Substitutions in a minibinder against a Haloferax peptide N-acetyltransferase

The target is a peptide N-acetyltransferase from Haloferax.

Target sequence: MTGDGRDGGDADVTDARVRPARTADVPAVESLQRLVSHPSPDLLDAWPAVGTLLVAVDAADRPVGYLLGVGAHVVELAVSPDYRREGRATALVEAFRDARRSDADAADTADAPLTLLVHPENGGARACYEALGFRRDARVPDAFDGDDGLRLVLD

Starting binder sequence: MTAEERKKAIKFYIKSLEKIFKENSGLSTSIKREAKKILAILLDFGNLSDADMEKIKESYERIKEAAANQ

Structure prediction before any mutation:
């Protein structure tokens, strides 16, 4: 679900290029998914039908980070360690908000806050999400294989 | 239902929906939209009431039936 792909960068979008994923990006996203402590590989496989998959790319258009979302929920967000602190996580989240506003299927949730679950002991991811403006909303019992999760929201 | 039963049901619905989409490329737009909506609710893994779970069950059964009739 969440990984240690925290990005402590600012909102300098001129340094971060984000786009919708293509089928050809999937192998690179699968490699990046290894950065996520509780991944959903079956959901990634189903992405074109049910989800939103965005990639942050380097100068050669190769994925170096991604966001997998369903509805207003951010399922996974990761950025390669070599590309962190350059505003890529911020750019992915902002692109996800924009994608939802353009999506006809999201009309009844267009203004809904973004949500995510993070493991309470994942301090790096929590700090990253808080810097992005996410706020703690609730503790969710047994969200992580016997461990509770924290529900964070971004208005 | 009990909290344990709810957790099991949520995990079951997530897994089953993922499988349905992997195995059924021809689902209608309306069915895909319905499934996406309940999947987002389930992945949030939040405070789902018994009424919420009944609505999810009803939606899931419609989706499963649509997949079976394809």
């Amino acid at each position: 679900m969440t990984g240690d792909g925290r990005d402590g960068g600012d909102a300098d979008v001129t340094d971060a290029r984000v786009r919708p994923a293509r089928t050809a990006d999937v192998p690179a996203v699968e490699s990046l998914q290894r950065l996520v402590s509780h991944p959903s590989p079956d959901l990634l496989d189903a992405w074109p039908a049910v989800g939103t998959l965005l990639v942050a790319v380097d100068a050669a258009d190769r994925p170096v980070g991604y966001l997998l979302g369903v509805g207003a929920h951010v399922v996974e967000l990761a950025v390669s360690p070599d590309y962190r602190r350059e505003g890529r996580a911020t750019a992915l989240v902002e692109a996800f908000r924009d994608a939802r506003r353009s999506d006809a299927d999201a009309a009844d949730t267009a203004d809904a806050p973004l949500t995510l679950l993070v493991h309470p002991e994942n301090g790096g991811a929590r700090a990253c999400y808080e810097a992005l403006g996410f706020r703690r909303d609730a503790r969710v019992p047994d969200a992580f294989d016997g461990d509770d999760g924290l529900r964070l929201v971004l208005d | 239902m009990t909290a344990e039963e709810r957790k099991k049901a949520i995990k079951f619905y997530i897994k089953s929906l993922e499988k349905i989409f992997k195995e059924n490329s021809g689902l209608s737009t309306s069915i895909k939209r319905e499934a996406k909506k309940i999947l987002a609710i389930l992945l949030d893994f939040g405070n789902l009431s018994d009424a919420d779970m009944e609505k999810i069950k009803e939606s899931y059964e419609r989706i499963k039936e649509a997949a079976a009739n394809q």

All structures and outcomes are computed predictions, not measurements, and real binding may differ.

(1) With binder Arg33 changed to His, the modelled complex appears about as stable as that of the starting design, which remains the incumbent, or best design so far. Arg33, in the second helix, only grazes target Asp105, whereas His packs against it. Binder Lys7 gains contact with target Pro141 but loses its salt bridge to target Asp142, and binder Lys37 loses its bridge to target Asp108. These gains and losses may offset one another.

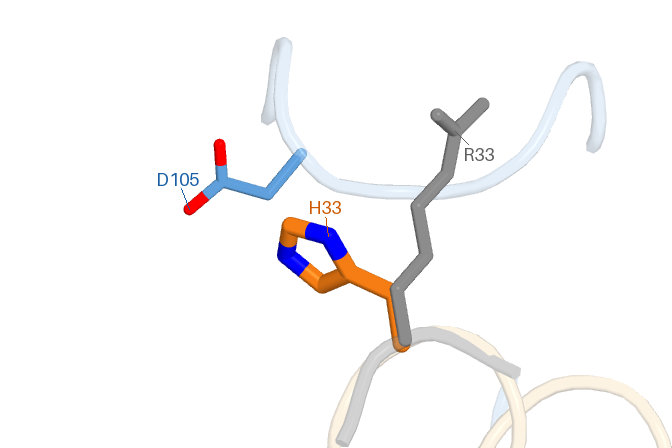
Binder Arg33 to His beside target Asp105, with the old side chain in gray, the new one in orange and the target in blue. These views use one predicted model apiece and draw its polar contacts as dashes; the discussion ignores those that don't recur across predictions.

(2) The substitution of binder Phe45 to Leu leaves predicted binding essentially unchanged and is not retained. From the loop after the second helix, Phe45 rests on target Val140 and Ala143. Leu keeps the Ala143 contact and exchanges Val140 for target Leu117, suggesting that this nonpolar patch does not require an aromatic ring.

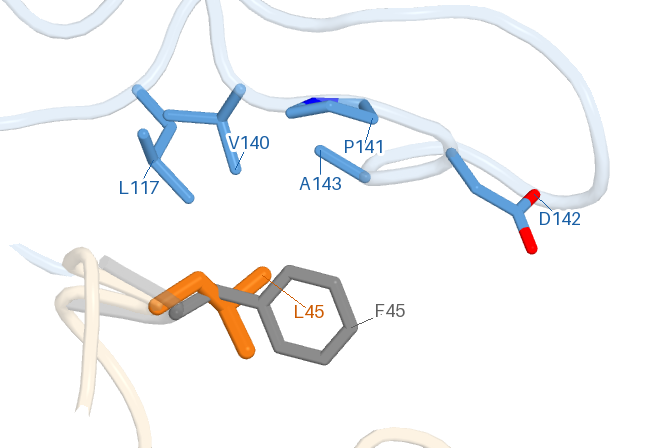
Binder Phe45 to Leu, with target Leu117 and Val140 through Ala143.

(3) Judged against the incumbent, the Phe21 to Tyr mutant has a looser predicted hold on the target and is set aside. Phe21, in the binder's first helix, lies against Ala49 and Val50 of a target helix. The mutant cannot be placed reliably, so its contacts are unknown. One possibility is that the added hydroxyl makes the ring too long or too polar for these small hydrophobic partners.

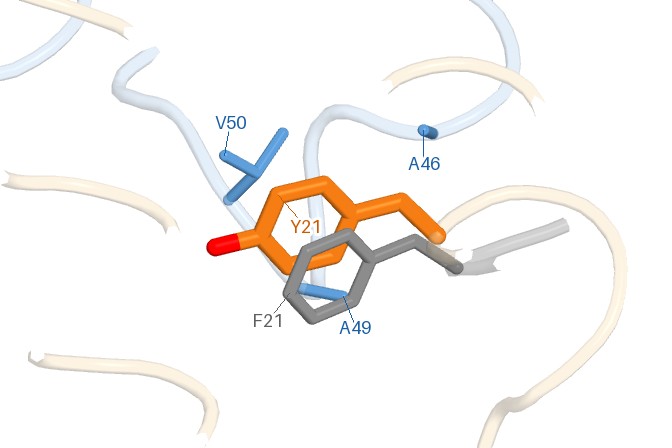
Binder Phe21 to Tyr, with target Ala46, Ala49 and Val50.

(4) Relative to the incumbent, binder Asp44 to Ile is predicted to bind more weakly and is dropped. Asp44, at the end of the second helix, packs against target Arg151 and forms a salt bridge with it. Ile has no charge to pair with the arginine, which plausibly explains the decline, although the mutant's placement is too uncertain to confirm this.

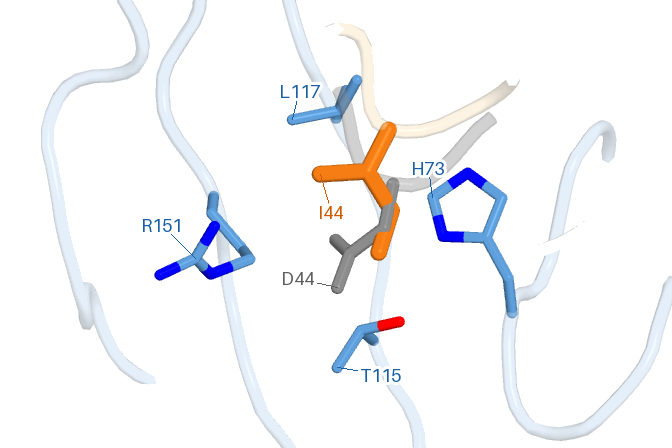
Binder Asp44 to Ile, with target His73, Thr115, Leu117 and Arg151.

(5) The predicted change in binding for binder Asp44 to Tyr is a decrease, so Asp stays. Again, no dependable arrangement of the complex emerges. An aromatic ring can in principle stack on arginine, but the results for Ile and Tyr together suggest that target Arg151 is better served by a small, negatively charged partner.

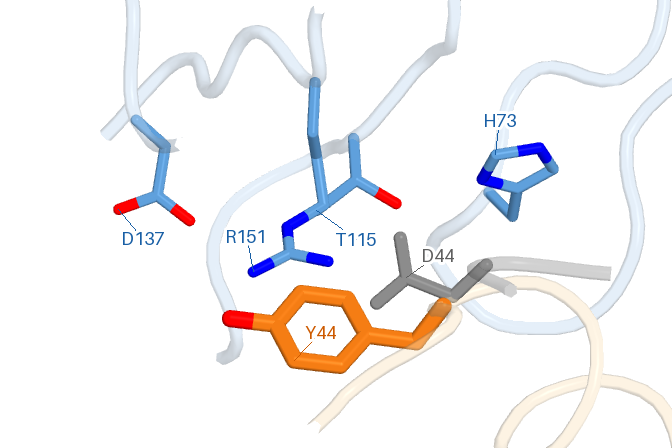
Binder Asp44 to Tyr, with target His73, Thr115, Asp137 and Arg151.

(6) Carrying binder Phe45 to His, the modelled complex appears about as stable as the incumbent's, and Phe is kept. The more polar ring leaves target Val140 and Ala143 for target Leu117. Next to it, binder Asp44 gains a hydrogen bond to target Thr115 and stops packing against target Arg151. The local contacts thus rearrange with no evident net benefit.

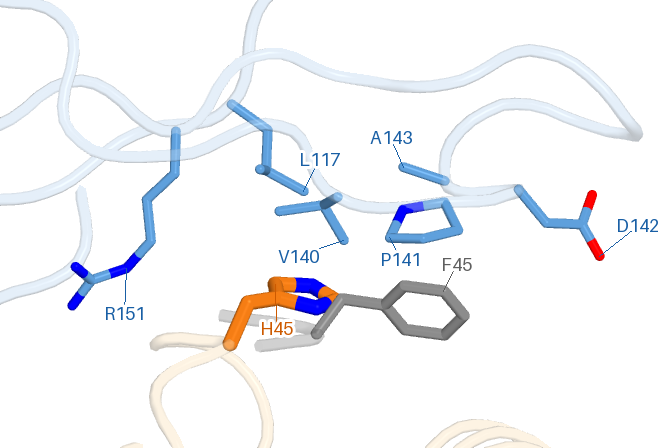
Binder Phe45 to His, with target Leu117, Val140 through Ala143, and Arg151.

(7) The substitution of binder Phe45 to Trp makes little difference to predicted binding and is not adopted. The larger ring preserves the contacts with target Val140 and Ala143 and also reaches target Leu117. Since Leu, His and Trp all perform much like Phe, this loop position seems tolerant of both size and polarity.

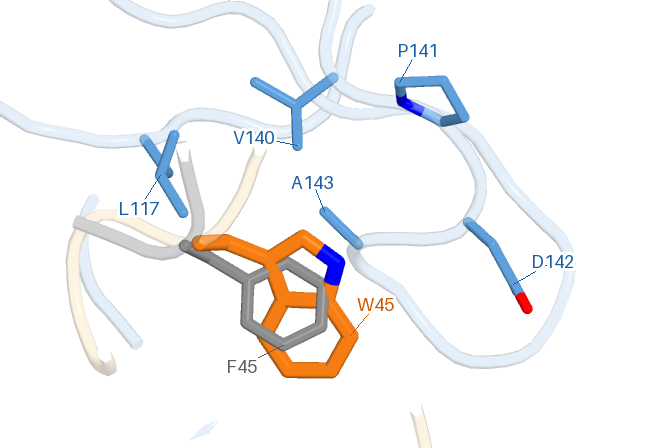
Binder Phe45 to Trp, with target Leu117 and Val140 through Ala143.

(8) Compared with the incumbent, the Arg33 to Ala mutant has a predicted hold that is neither clearly firmer nor looser, and the binder keeps Arg. Ala gives up the marginal contact with target Asp105, and binder Lys37 loses its salt bridge to target Asp108. Meanwhile, binder Lys7 meets target Pro141, and binder Lys11 forms a salt bridge with target Asp142 and a hydrogen bond to its backbone. Position 33 appears to contribute little in this background.

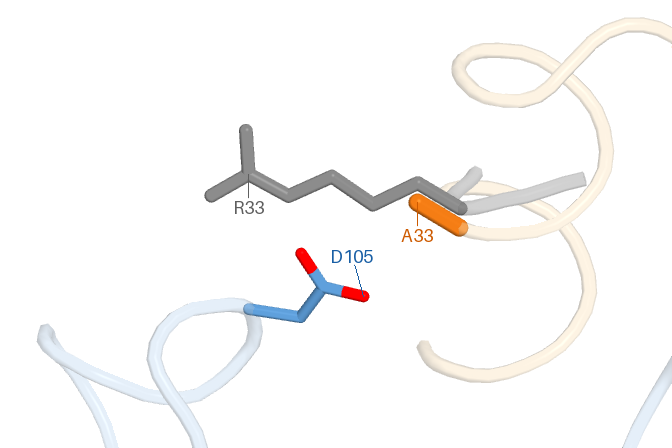
Binder Arg33 to Ala, with target Asp105.

(9) Against the incumbent, binder Lys7 to His is roughly equivalent in predicted affinity and is not carried forward. Lys7, in the first helix, packs and pairs its charge with target Asp142, whereas His lies against target Val140 and Pro141. Binder Lys11 takes over the bridge to Asp142, which may compensate. Among the more distant changes, binder Asp44 gains a hydrogen bond to target Thr115, and binder Lys37 loses its bridge to target Asp108.

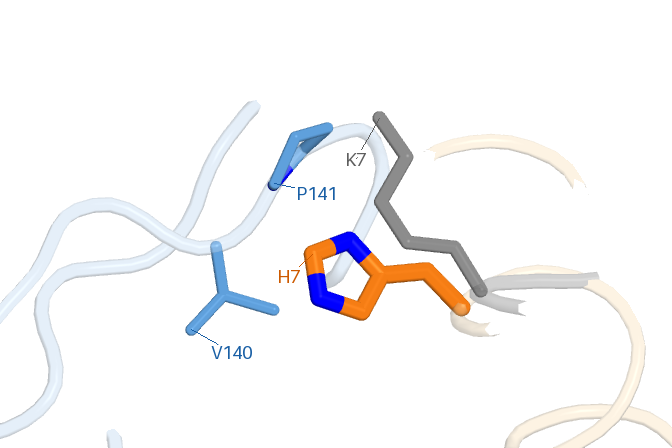
Binder Lys7 to His, with target Val140 and Pro141 and the earlier binder superimposed on the new pose.

(10) The predicted change in binding for binder Phe21 to Leu is a large increase, and this mutant becomes the incumbent. Phe touches target Ala49 and Val50, while Leu in this model touches only Val50. Binder Lys22 shifts its packing from target Asp45 to Ala46, and binder Leu43 now meets the target's own Leu43. The smaller, still hydrophobic side chain may let both binder helices settle more closely, so that the benefit arises at other positions.

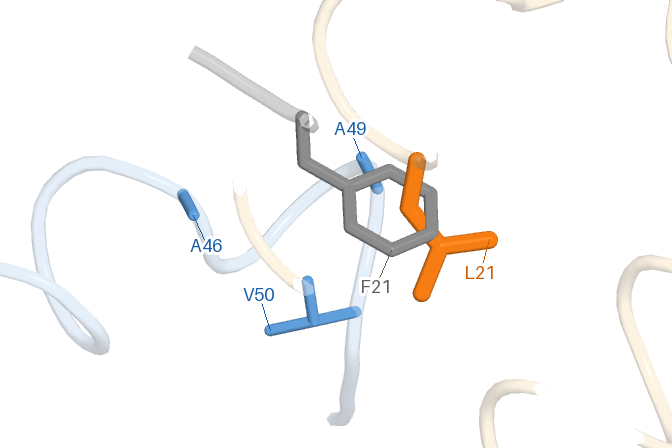
Binder Phe21 to Leu, with target Ala46, Ala49 and Val50.

(11) With binder Lys37 changed to Ala, the modelled complex appears less stable than that of the new incumbent, so Lys is retained. In this background Lys37, in the second helix, only brushes target Asp108, and Ala makes no persistent contact. The contacts do not explain the decline, though longer-range attraction to this acidic target loop may matter.

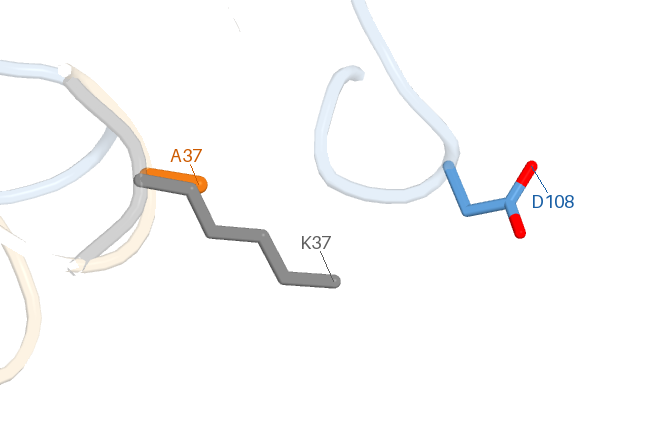
Binder Lys37 to Ala, with target Asp108.

(12) The substitution of binder Lys7 to Leu impairs predicted binding and is discarded. Leu still touches target Asp142 but cannot form the salt bridge. Binder Lys11 also loses its bridge to target Asp145, while binder Phe45 gains contact with target Leu117. Losing the charge may cost more here than with His, tested in the earlier background, because no replacement bridge to Asp142 appears.

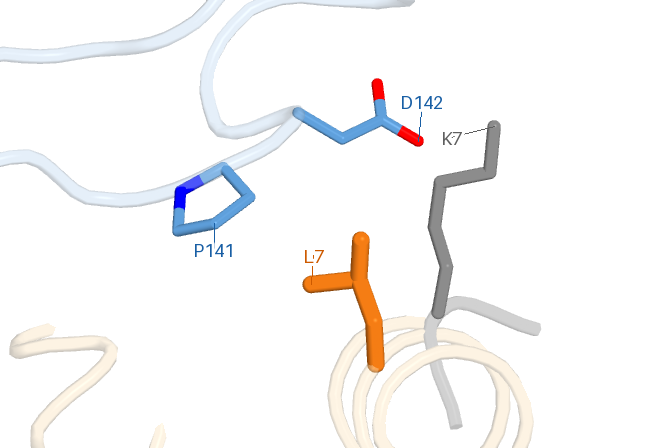
Binder Lys7 to Leu, with target Pro141 and Asp142.

(13) Judged against the incumbent, the Leu39 to Phe mutant has a far looser predicted hold and is rejected. Leu39, in the binder's second helix, contacts both Val50 in a target helix and Val70 in a target strand. With Phe, the binder has no well-defined position on the target. Since both residues are hydrophobic, the likely difficulty is shape, with the rigid ring fitting poorly against the two valines.

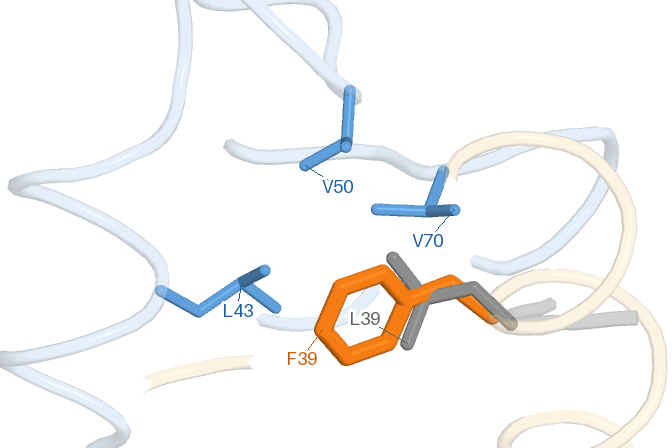
Binder Leu39 to Phe, with target Leu43, Val50 and Val70.

(14) Relative to the incumbent, binder Gly46 to Tyr is predicted to bind more strongly, and it is carried forward alongside Leu21. Gly46, in the loop after the second helix, has no side chain and scarcely reaches target Val140. Tyr packs against target Ala138 and Arg151, both in strands. Its ring probably extends the interface by covering the alanine and lying along the arginine, a common partner for aromatic residues.

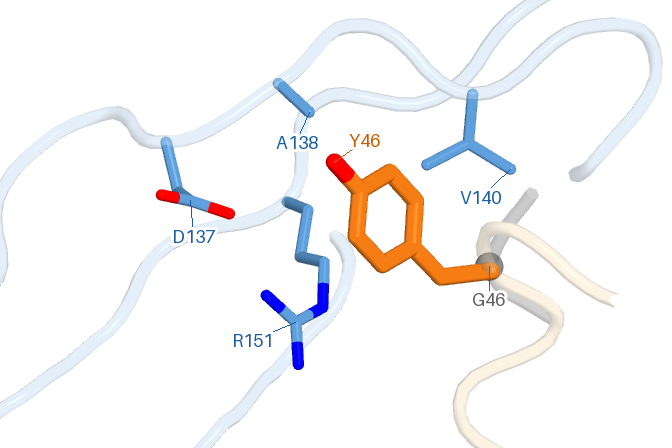
Binder Gly46 to Tyr, with target Asp137, Ala138, Val140 and Arg151.

(15) The predicted change in binding for binder Lys11 to Asn is negligible, and the incumbent stands. Lys11, in the first helix, forms a salt bridge with target Asp145, whereas Asn finds no lasting partner. Binder Arg33 also loses a hydrogen bond to the backbone of target Ala104, and binder Lys36 a bridge to target Asp105. However, binder Glu4 no longer sits near the like charge of target Asp142, which may offset these losses.

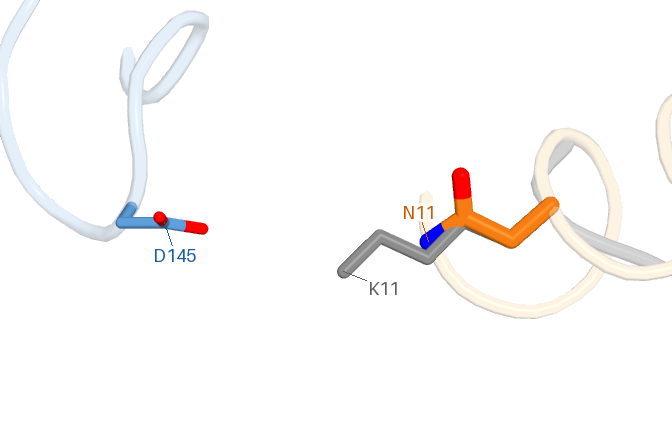
Binder Lys11 to Asn, with target Asp145.

(16) Carrying binder Glu18 to Arg, the modelled complex appears more stable, and Arg18 joins Leu21 and Tyr46 in the incumbent. Glu18, in the first helix, touches target Leu43 but places a negative charge near target Asp42. Arg lies along target Asp42, Leu43 and Ala46. It forms no salt bridge in this model, and binder Lys15 loses its own to Asp42, so the gain probably reflects relieved repulsion and broader packing.

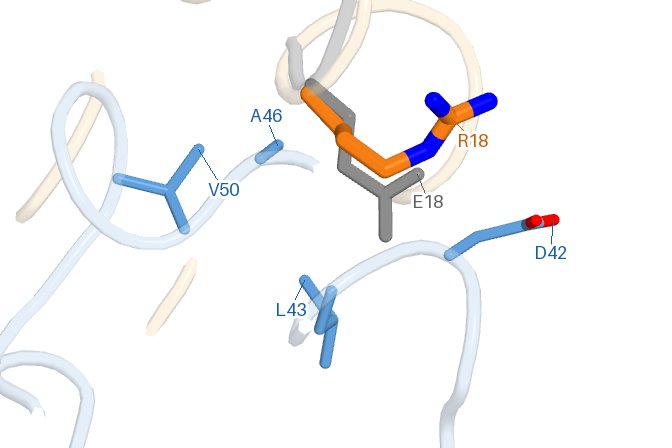
Binder Glu18 to Arg, with target Asp42, Leu43, Ala46 and Val50.

(17) The substitution of binder Lys36 to Leu greatly impairs predicted binding and is not kept. Lys36, in the second helix, both packs against target Val50 and forms a salt bridge with target Asp105. The mutant yields no trustworthy placement. The site may need a long, flexible chain with a charged tip, although the bridge alone is an incomplete explanation, since mutant 15 loses it without evident cost.

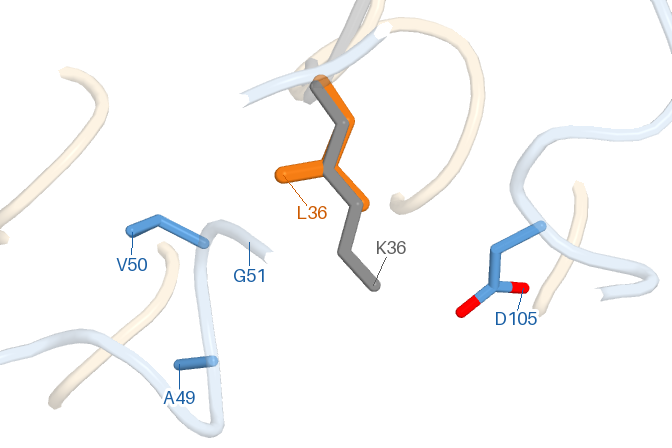
Binder Lys36 to Leu, superimposed on the earlier design's pose, with target Ala49, Val50, Gly51 and Asp105.

(18) Compared with the incumbent, the Leu21 to Pro mutant has a far looser predicted hold, and the binder keeps Leu. In the current incumbent, Leu21 touches target Ala49 and Val50. Pro retains only Val50, while binder Arg18 gains a salt bridge to target Asp42. These modest changes hardly account for so large a decline. More probably, proline distorts the first helix, since it lacks the backbone hydrogen bond donor that a helix relies on.

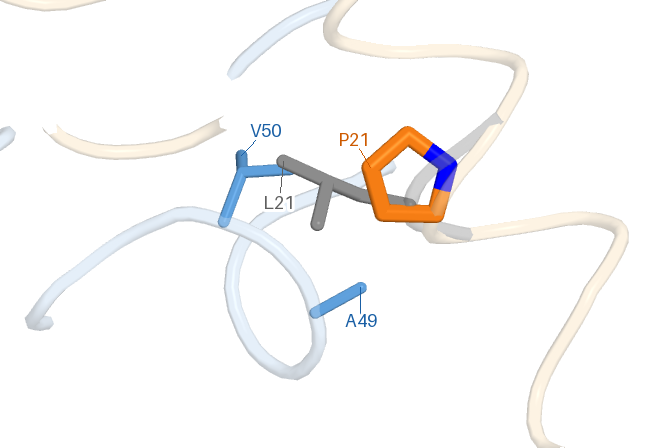
Binder Leu21 to Pro, with target Ala49 and Val50.

(19) Against the incumbent, binder Lys22 to Met is about equivalent in predicted affinity and is not adopted. Lys22, in the first helix, forms a salt bridge with target Asp45 and rests on target Ala46. Met preserves only the packing, but binder Arg18 gains a bridge to target Asp42, so one charge pair may stand in for another along this acidic helix.

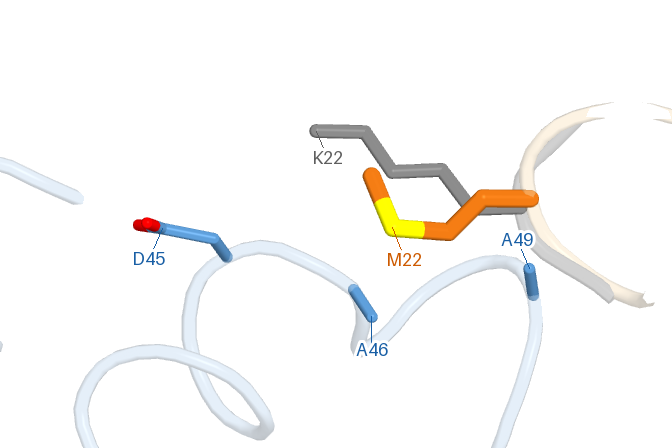
Binder Lys22 to Met, with target Asp45, Ala46 and Ala49.

The best design overall is mutant 16, which combines Glu18 to Arg, Phe21 to Leu and Gly46 to Tyr. Its predicted binding is far better than that of the starting design, and its interface is modelled with confidence.

Final binder sequence: MTAEERKKAIKFYIKSLRKILKENSGLSTSIKREAKKILAILLDFYNLSDADMEKIKESYERIKEAAANQ

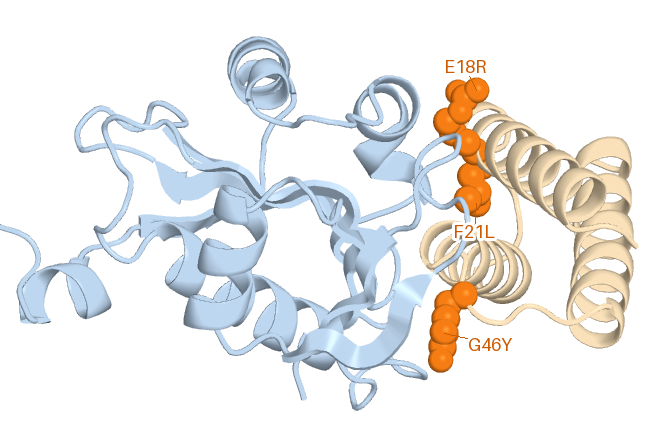
The final complex, with the target in pale blue, the binder in pale orange and the substituted side chains Arg18, Leu21 and Tyr46 as orange spheres.

The predictions favor a binder with a compact aliphatic core. Binder Leu21, Leu39, Ala40 and Leu43 cover the target surface formed by Leu43, Ala49, Val50 and Val70, and binder Leu43 adds a backbone hydrogen bond to target His73. Leu is the preferred residue among those tried at binder positions 21 and 39, while positions 40 and 43 are untested. Target Arg151 is best met by a small acidic side chain at binder position 44, together with Tyr at position 46.

Around this core, the target's acidic surface favors Arg at binder position 18 and Lys at positions 7, 36 and 37, although His is tolerated at position 7 in the starting background. Binder positions 11, 22, 33 and 45 accept the substitutions tried with little effect. The predictions disfavor aromatic rings at binder positions 21 and 39, proline at position 21, a negative charge facing target Asp42, and hydrophobic replacements for the charged binder residues at positions 7, 36, 37 and 44.